Interviewer: The target is an ACT domain-containing protein from the TACK group.

Target sequence: MLREGLANASAVARSLRPRVESLVGAPVGEEAVLAALKRMRGSGEGGTGQQIARVLAASRLDLKTGLGKMVIRRSQQAADAVGELAARHRRIFLQVLQGISSYTIVYESRIRDEVARAVPPGSAIDESSGLAALTVVSPPEISNTPGVVSAILQRLASRGVNVEEVVSCHTDTIVIVRSEEGGRAFDAVQELISECRSLTGA

Starting minibinder: RRRFVRFRFDGDDEPVSLDALSPETLDALGIDFDDDDDDYEITATAEPDPNGGPGVYNLLIEVVLPDSTHLYATAVSEDELRRLQQ

In silico complex, binder last:
């Protein structure tokens, strides 16, 4: 996207501005976002951009629907419950995100009642369903290639996909979205991967 | 239990057995089914990658379960695809 020239940059900057303001926690002008995009284009040319393309070109893509999410207060009891759930469910999708004050658990909806019974009573802060996980599985070189995760997220943003959670774990980049956006997210990232194959001659 | 995989290659849309996918391929894709009574439908489609070189195909596998759907996409060579059709 950013390599398409300046004619598209203002539109990208306008669409990204709300997300940038959310990340920064303050108002950000469209011109500041545009300047940052221009700096990224100039600094990312050549070897770094080609390395990102090589990693993405060799990546594979997985989408899984039927997921739920629960946010619980952090405590020793919560930590024990999460650990037990993970040990018991080795063959299902289960992701645990440990924040400063909470755990976020993303799980296959079919075990939702088990999750609810396992967590400490009254610990649930939030719960949702109808989620999907988009997983990009990349070659080991991703660990030494800055910008791969950013490229995935930028492609999703450019297609209007709202991202609920992001997990980068070893060679997996896991993006949680609403199920109704799953197909659009899958197509957007598959397009990116295919474009990267064209750029690397694969 | 019977499982069918449909291959769509140059207009061919006949179902084939899941046994046509090697255990290594299924494991690499993370396809792991419980031995429960759930119904499964697996569709596999291979199309030439328009941005890849000659002999590079996009393999798309869709697994439909009662309460979820899994999609997998990966590049495969023509030799790999031929082995899948045997």

Designer: Every structure and binding outcome here is predicted, not measured.

Interviewer: The first trial is Ser77→Thr, in the binder's fifth strand, where the serine has no steady target contact. What happens?

Designer: It is expected to hurt badly, and the complex can no longer be modelled with confidence. The contacts don't explain why. The starting sequence remains the working design.

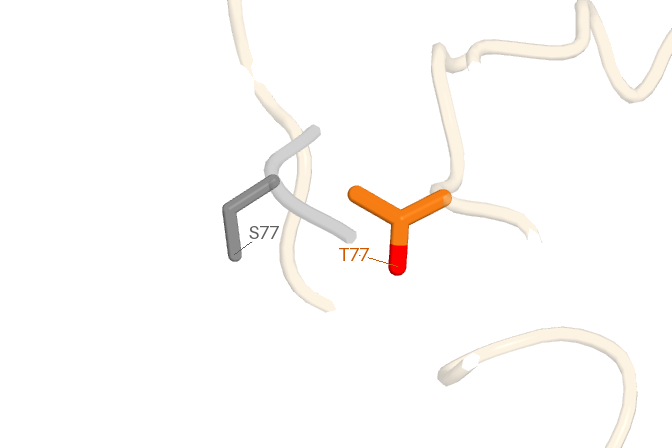
Ser77→Thr overlaid on the earlier pose, with the old side chain gray, the new one orange and no target residue (blue in close-ups) near enough to draw. These views use one predicted model apiece and draw its polar contacts as dashes; the description keeps to bonds found in a majority of the models.

Interviewer: And Ile31→Tyr, at a binder loop position with no lasting contact?

Designer: That is expected to help, and it enters the working design. Tyr31 hydrogen-bonds to target Lys64, probably because the longer side chain brings a hydroxyl within reach.

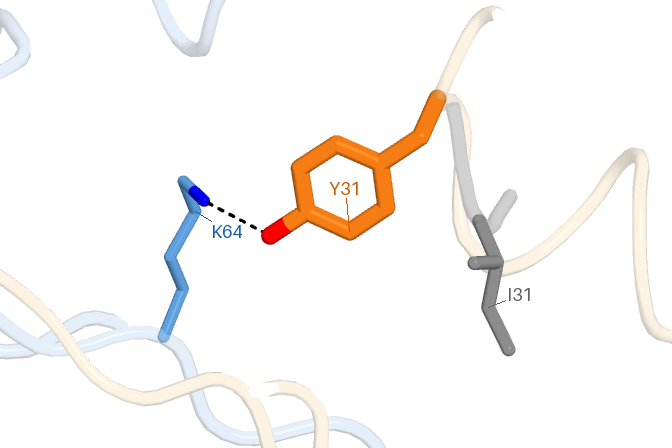
Ile31→Tyr with target Lys64.

Interviewer: Thr74→Glu changes a fifth-strand residue resting against target Arg60. How does it fare?

Designer: It is expected to hurt greatly and is dropped. No reliable pose emerges. Glutamate could pair with arginine, but the compact, branched threonine may suit this strand better.

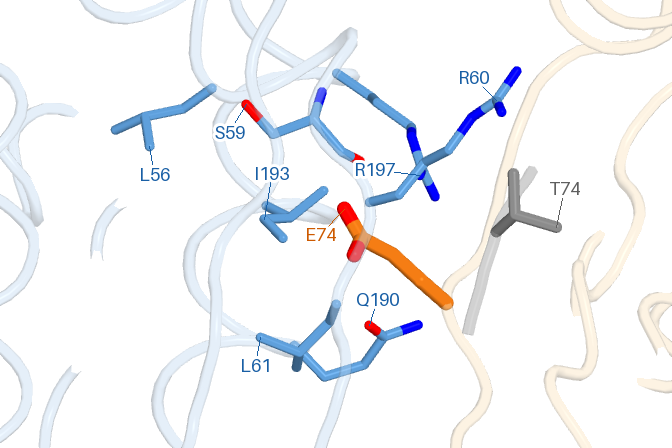
Thr74→Glu on the earlier pose, near target Arg60, Leu61 and Arg197.

Interviewer: Next is Glu24→Tyr + Leu65→Met + Leu71→Phe. The first two lack steady contacts. Leu71 pairs backbones with target Leu63 and packs against it and Phe186.

Designer: The set is expected to hurt severely and is discarded. The binder's placement becomes uncertain. Phenylalanine might crowd that hydrophobic patch, though no mutation is isolated.

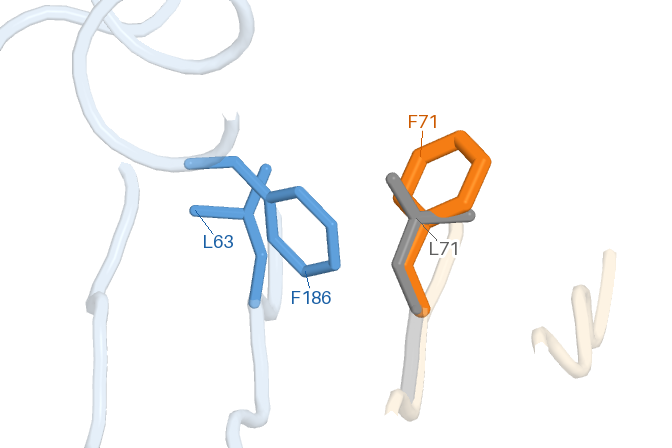
Leu71→Phe with target Leu63 and Phe186.

Interviewer: What about Asp32→Ser + Leu60→Pro + Ser68→Ala + Leu71→Ile? Asp32 forms a salt bridge with target Arg91, both leucines touch target Phe186, and Ser68 grazes target Thr65 and Gly66.

Designer: They are expected to hurt heavily, so the working design stands. There is no dependable pose. Proline lacks a backbone hydrogen-bond donor and could disrupt the fourth strand, but the lost salt bridge is also a suspect.

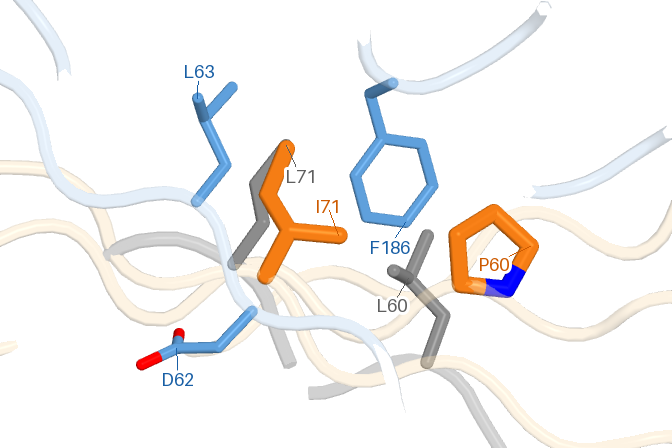
Leu71→Ile and Leu60→Pro with target Asp62, Leu63 and Phe186.

Interviewer: Tyr72 hydrogen-bonds to target Arg60 and lies against it and Asp62. What does Tyr72→Glu do?

Designer: It is expected to hurt a great deal and isn't kept. The arrangement becomes unclear. Glutamate probably sacrifices the ring's packing while putting negative charge beside target Asp62.

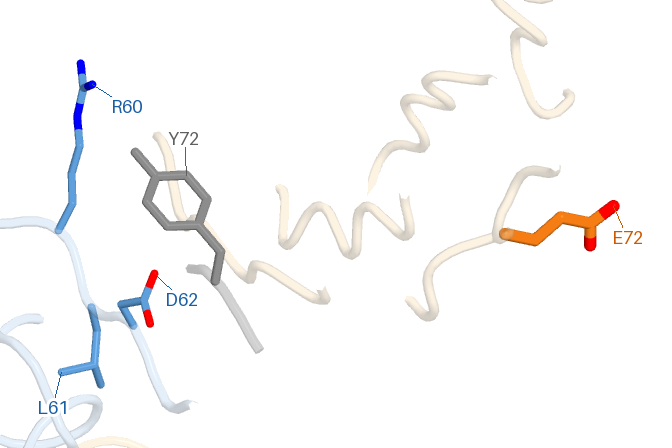
Tyr72→Glu on the earlier pose, with target Arg60, Leu61 and Asp62.

Interviewer: Consider Asp32→Ser + Leu60→Val + Ala73→Ser. Asp32 pairs with target Arg91, the other two touch target Phe186, and Ala73 also bonds to the backbone of target Leu61.

Designer: This is expected to hurt sharply and is set aside. No trustworthy pose remains. A shorter side chain and a more polar one may cover the target's aromatic ring poorly, though their effects are mixed with the loss of charge.

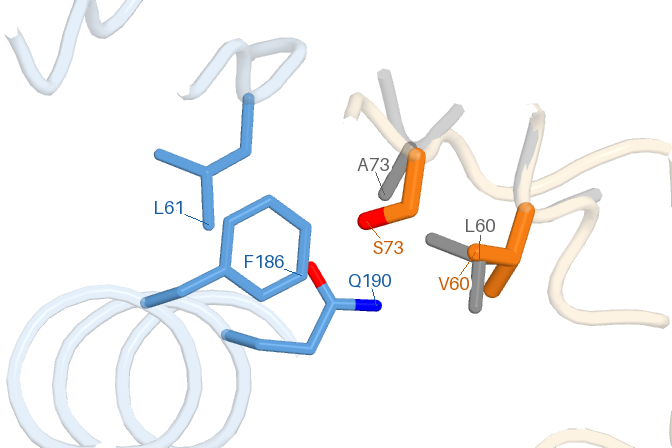
Ala73→Ser and Leu60→Val on the earlier pose, with target Leu61, Phe186 and Gln190.

Interviewer: In a binder loop, Asp49 hydrogen-bonds to target Ser194 and forms a salt bridge with Arg197. How about Asp49→Tyr?

Designer: Expect it to hurt badly, so aspartate stays. The prediction loses its hold on the pose. A small carboxylate probably serves both partners on that helix in a way a bulky, neutral ring cannot.

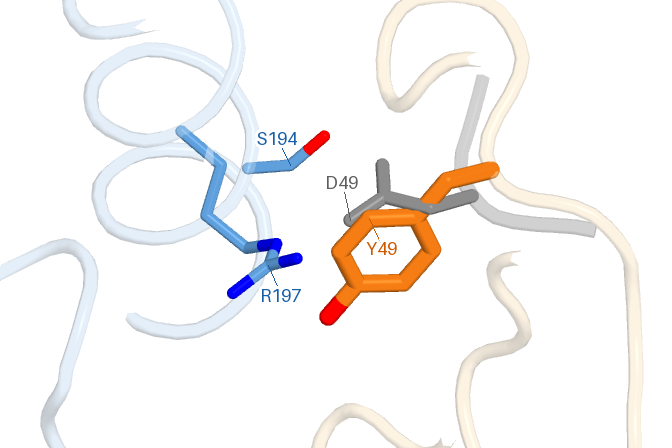
Asp49→Tyr with target Ser194 and Arg197.

Interviewer: Then Glu24→Trp + Asp49→Leu + Tyr72→Asn? Glu24 has no steady partner, Asp49 holds target Ser194 and Arg197, and Tyr72 covers target Arg60 and Asp62.

Designer: The trio is expected to hurt greatly and is rejected. Its placement is unreliable. Losing both the carboxylate and the ring is a plausible cause, in line with the single mutations there.

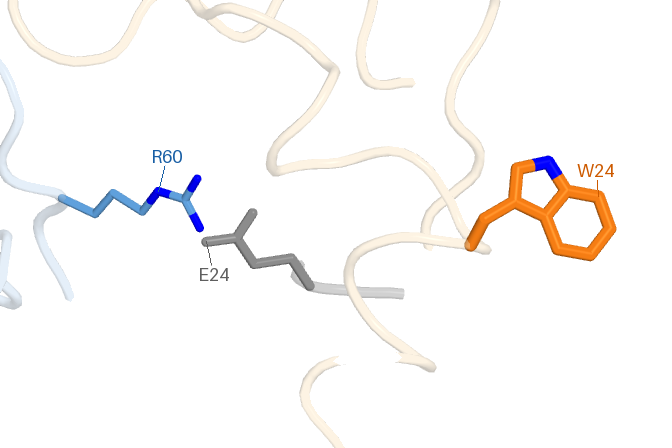
Glu24→Trp on the earlier pose, with target Arg60.

Interviewer: Take Glu24→Pro + Asp32→Asn + Leu65→Met + Ser68→Thr. Asp32 pairs with target Arg91, Ser68 brushes target Thr65 and Gly66, and the others lack stable contacts.

Designer: These are expected to hurt substantially and aren't carried forward. Thr68 packs against target Lys64, but Asn32 only skims Arg91, and Pro24 and Met65 gain no partners. The lost salt bridge or a proline in the binder's helix could be responsible.

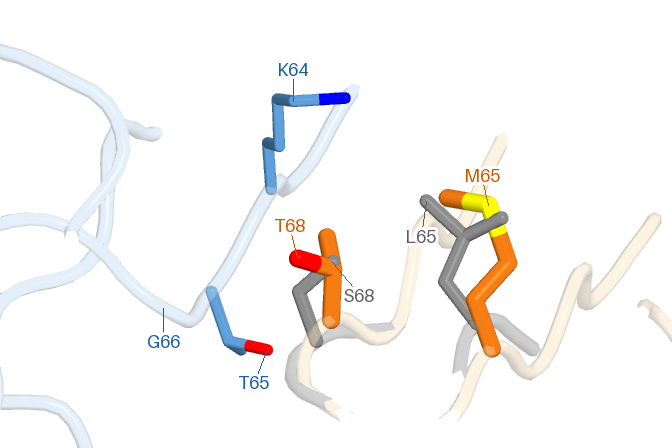
Ser68→Thr and Leu65→Met with target Lys64, Thr65 and Gly66.

Interviewer: What of Asp49→Gln + Ala73→Phe + Thr74→Tyr? On the target, Asp49 meets Ser194 and Arg197, Ala73 meets Leu61 and Phe186, and Thr74 meets Arg60.

Designer: They are expected to hurt severely, leaving the working design unchanged. The pose is in doubt. Two large rings may obstruct the strand pairing, and glutamine cannot form the salt bridge.

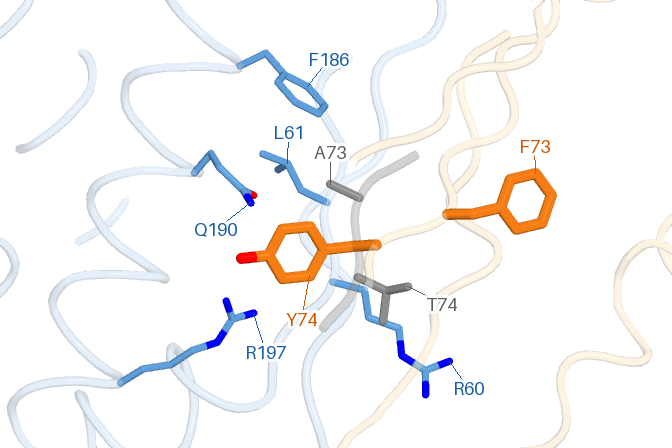
Thr74→Tyr and Ala73→Phe on the earlier pose, near target Arg60, Leu61 and Phe186.

Interviewer: Leu60 packs against target Phe186. What comes of Leu60→Met alone?

Designer: It is expected to hurt a lot, so leucine stays. Methionine still touches that ring, so the contacts don't explain it. Perhaps branched leucine fits better than a flexible chain.

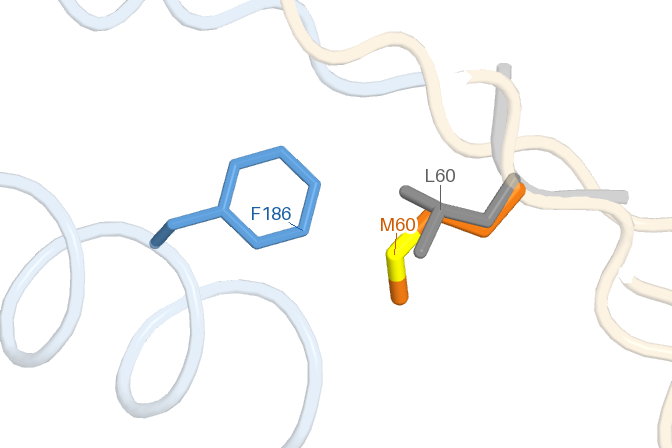
Leu60→Met with target Phe186.

Interviewer: And Asp49→Tyr + Leu65→Lys + Tyr72→Phe? Asp49 bonds to target Ser194 and Arg197, Leu65 has no steady contact, and Tyr72 bonds to target Arg60.

Designer: The combination is expected to hurt heavily and is dropped. No convincing pose appears. Asp49→Tyr does similar damage alone, so this says little about the other two.

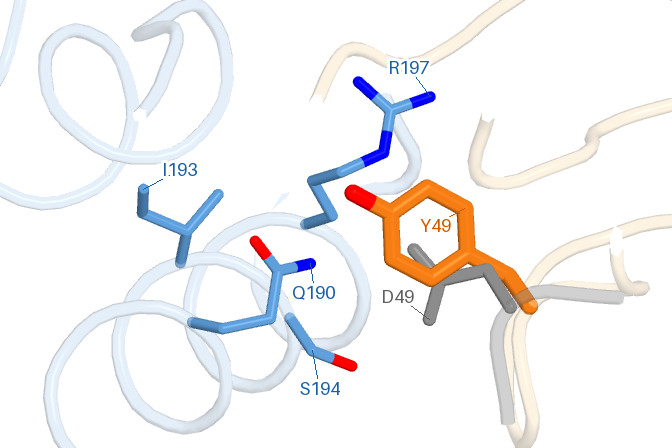
Asp49→Tyr with target Gln190, Ile193, Ser194 and Arg197.

Interviewer: Now Asp38→Leu + Thr43→Ser + Ser77→Thr, in a binder loop and the third and fifth strands. None has a steady target contact.

Designer: This is expected to help greatly and becomes the working design. The new residues have no steady contacts either, so the cause is unclear, perhaps a shift in the binder's fold. Ser77→Thr is unfavorable alone in the starting design, so context seems to matter.

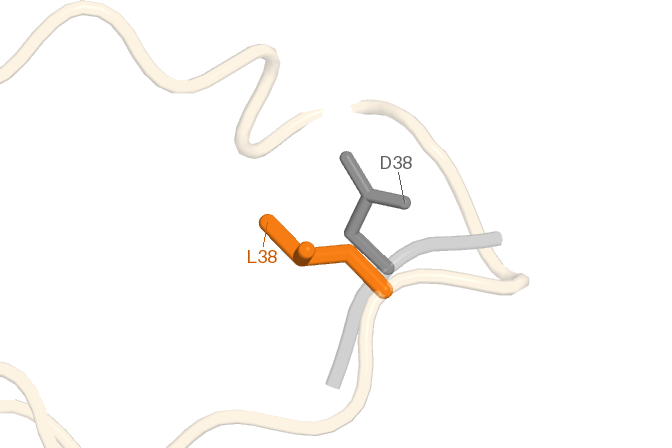
Asp38→Leu, with no target residue near enough to draw.

Interviewer: How about Glu24→Ala + Asp49→Asn + Asn51→Lys + Ser68→Asp? Glu24 now forms a salt bridge with target Arg60. Asp49 and Asn51 both bond to target Ser194, Asp49 also pairs with Arg197, and Ser68 grazes target Lys64 through Gly66.

Designer: It is expected to hurt badly and isn't adopted. The binder has no assured position. Removing two salt bridges and placing lysine near target Arg197 could each contribute.

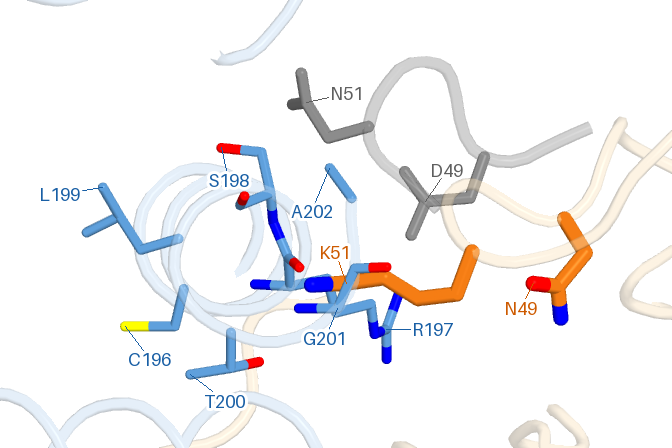
Asn51→Lys and Asp49→Asn on the earlier pose, near target Arg197 and Ser198.

Interviewer: What about Asp32→Glu + Leu71→Ile + Ala73→Ile? Asp32 now only brushes target Arg91, while Leu71 and Ala73 pair with the target's strand and touch its Phe186.

Designer: These are expected to hurt sharply, and the working design stands. The modelled pose is unreliable. Isoleucine generally suits strands, but its branching near the backbone may fit poorly here.

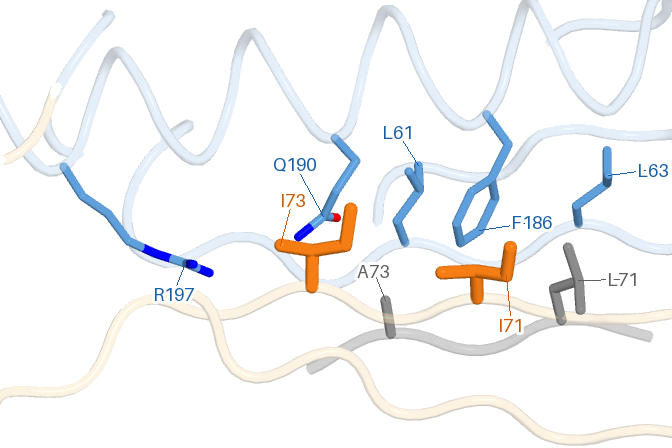
Ala73→Ile and Leu71→Ile on the earlier pose, near target Leu61, Leu63 and Phe186.

Interviewer: And Glu24→Asp + Asp32→Asn + Leu60→Ala + Leu65→Ile? On the target, Glu24 pairs with Arg60, Asp32 skims Arg91 and Leu60 touches Phe186. Leu65 has no regular partner.

Designer: The group is expected to hurt greatly and is discarded. No firm pose results. The shorter Asp24 and Ala60 may fall short of their partners, though neither is isolated.

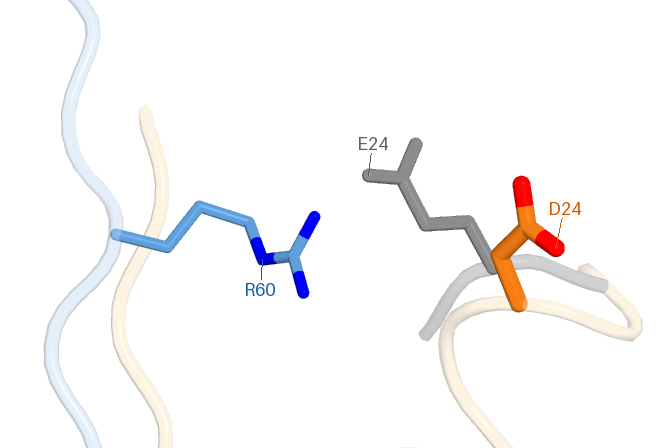
Glu24→Asp with target Arg60.

Interviewer: What happens with Pro15→Asp + Asp36→Pro + Gly52→Ala + Gly53→Met? Pro15 is in the binder's second strand, the rest are in loops, and none touches the target steadily.

Designer: They are expected to help and are kept. Ala52 packs against target Arg197. Met53 lies against target Gly201 and Ala202, making a backbone hydrogen bond with the latter, and Asn51 gains one with target Ser198. Asp15 and Pro36 have no steady contacts. Replacing the glycines plausibly stiffens the loop and adds packing surface, but no single mutation can take the credit.

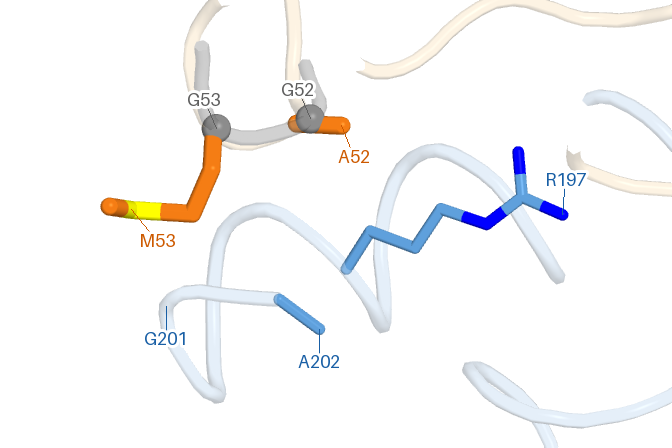
Gly53→Met and Gly52→Ala with target Arg197, Gly201 and Ala202.

Interviewer: Which design comes out best overall?

Designer: That one, with a confidently modelled interface and much better predicted binding than the start. It carries Pro15→Asp + Ile31→Tyr + Asp36→Pro + Asp38→Leu + Thr43→Ser + Gly52→Ala + Gly53→Met + Ser77→Thr.

Final sequence: RRRFVRFRFDGDDEDVSLDALSPETLDALGYDFDDPDLDYEISATAEPDPNAMPGVYNLLIEVVLPDSTHLYATAVTEDELRRLQQ

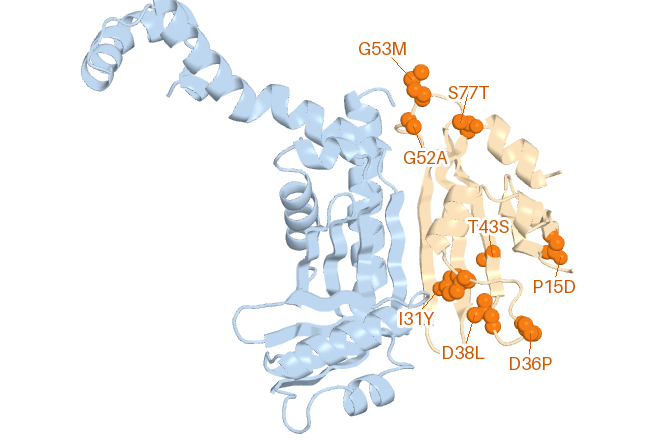
The final complex, with the target pale blue, the binder pale orange and the changed side chains as orange spheres.

Interviewer: What does this target want from a binder?

Designer: The predictions favor a strand that pairs binder Thr69, Leu71 and Ala73 with the backbone of target Thr65, Leu63 and Leu61. Target Phe186 seems best covered by leucines at binder positions 60 and 71 and a small alanine at 73. On the strand's other face, they favor binder Tyr72 and a compact Thr74 by target Arg60, with binder Tyr31 reaching target Lys64.

Along the target's helix, they favor binder Asp49's carboxylate at Ser194 and Arg197, hydrogen bonds from binder Asn51 and Asn58, and probably nonpolar side chains at binder positions 52 and 53.

They argue against glutamate at binder position 72 or 74, against losing Asp49, and against even the mild Leu60→Met. Extra bulk at binder positions 71 and 73 also looks risky, though that evidence comes only from combined mutations.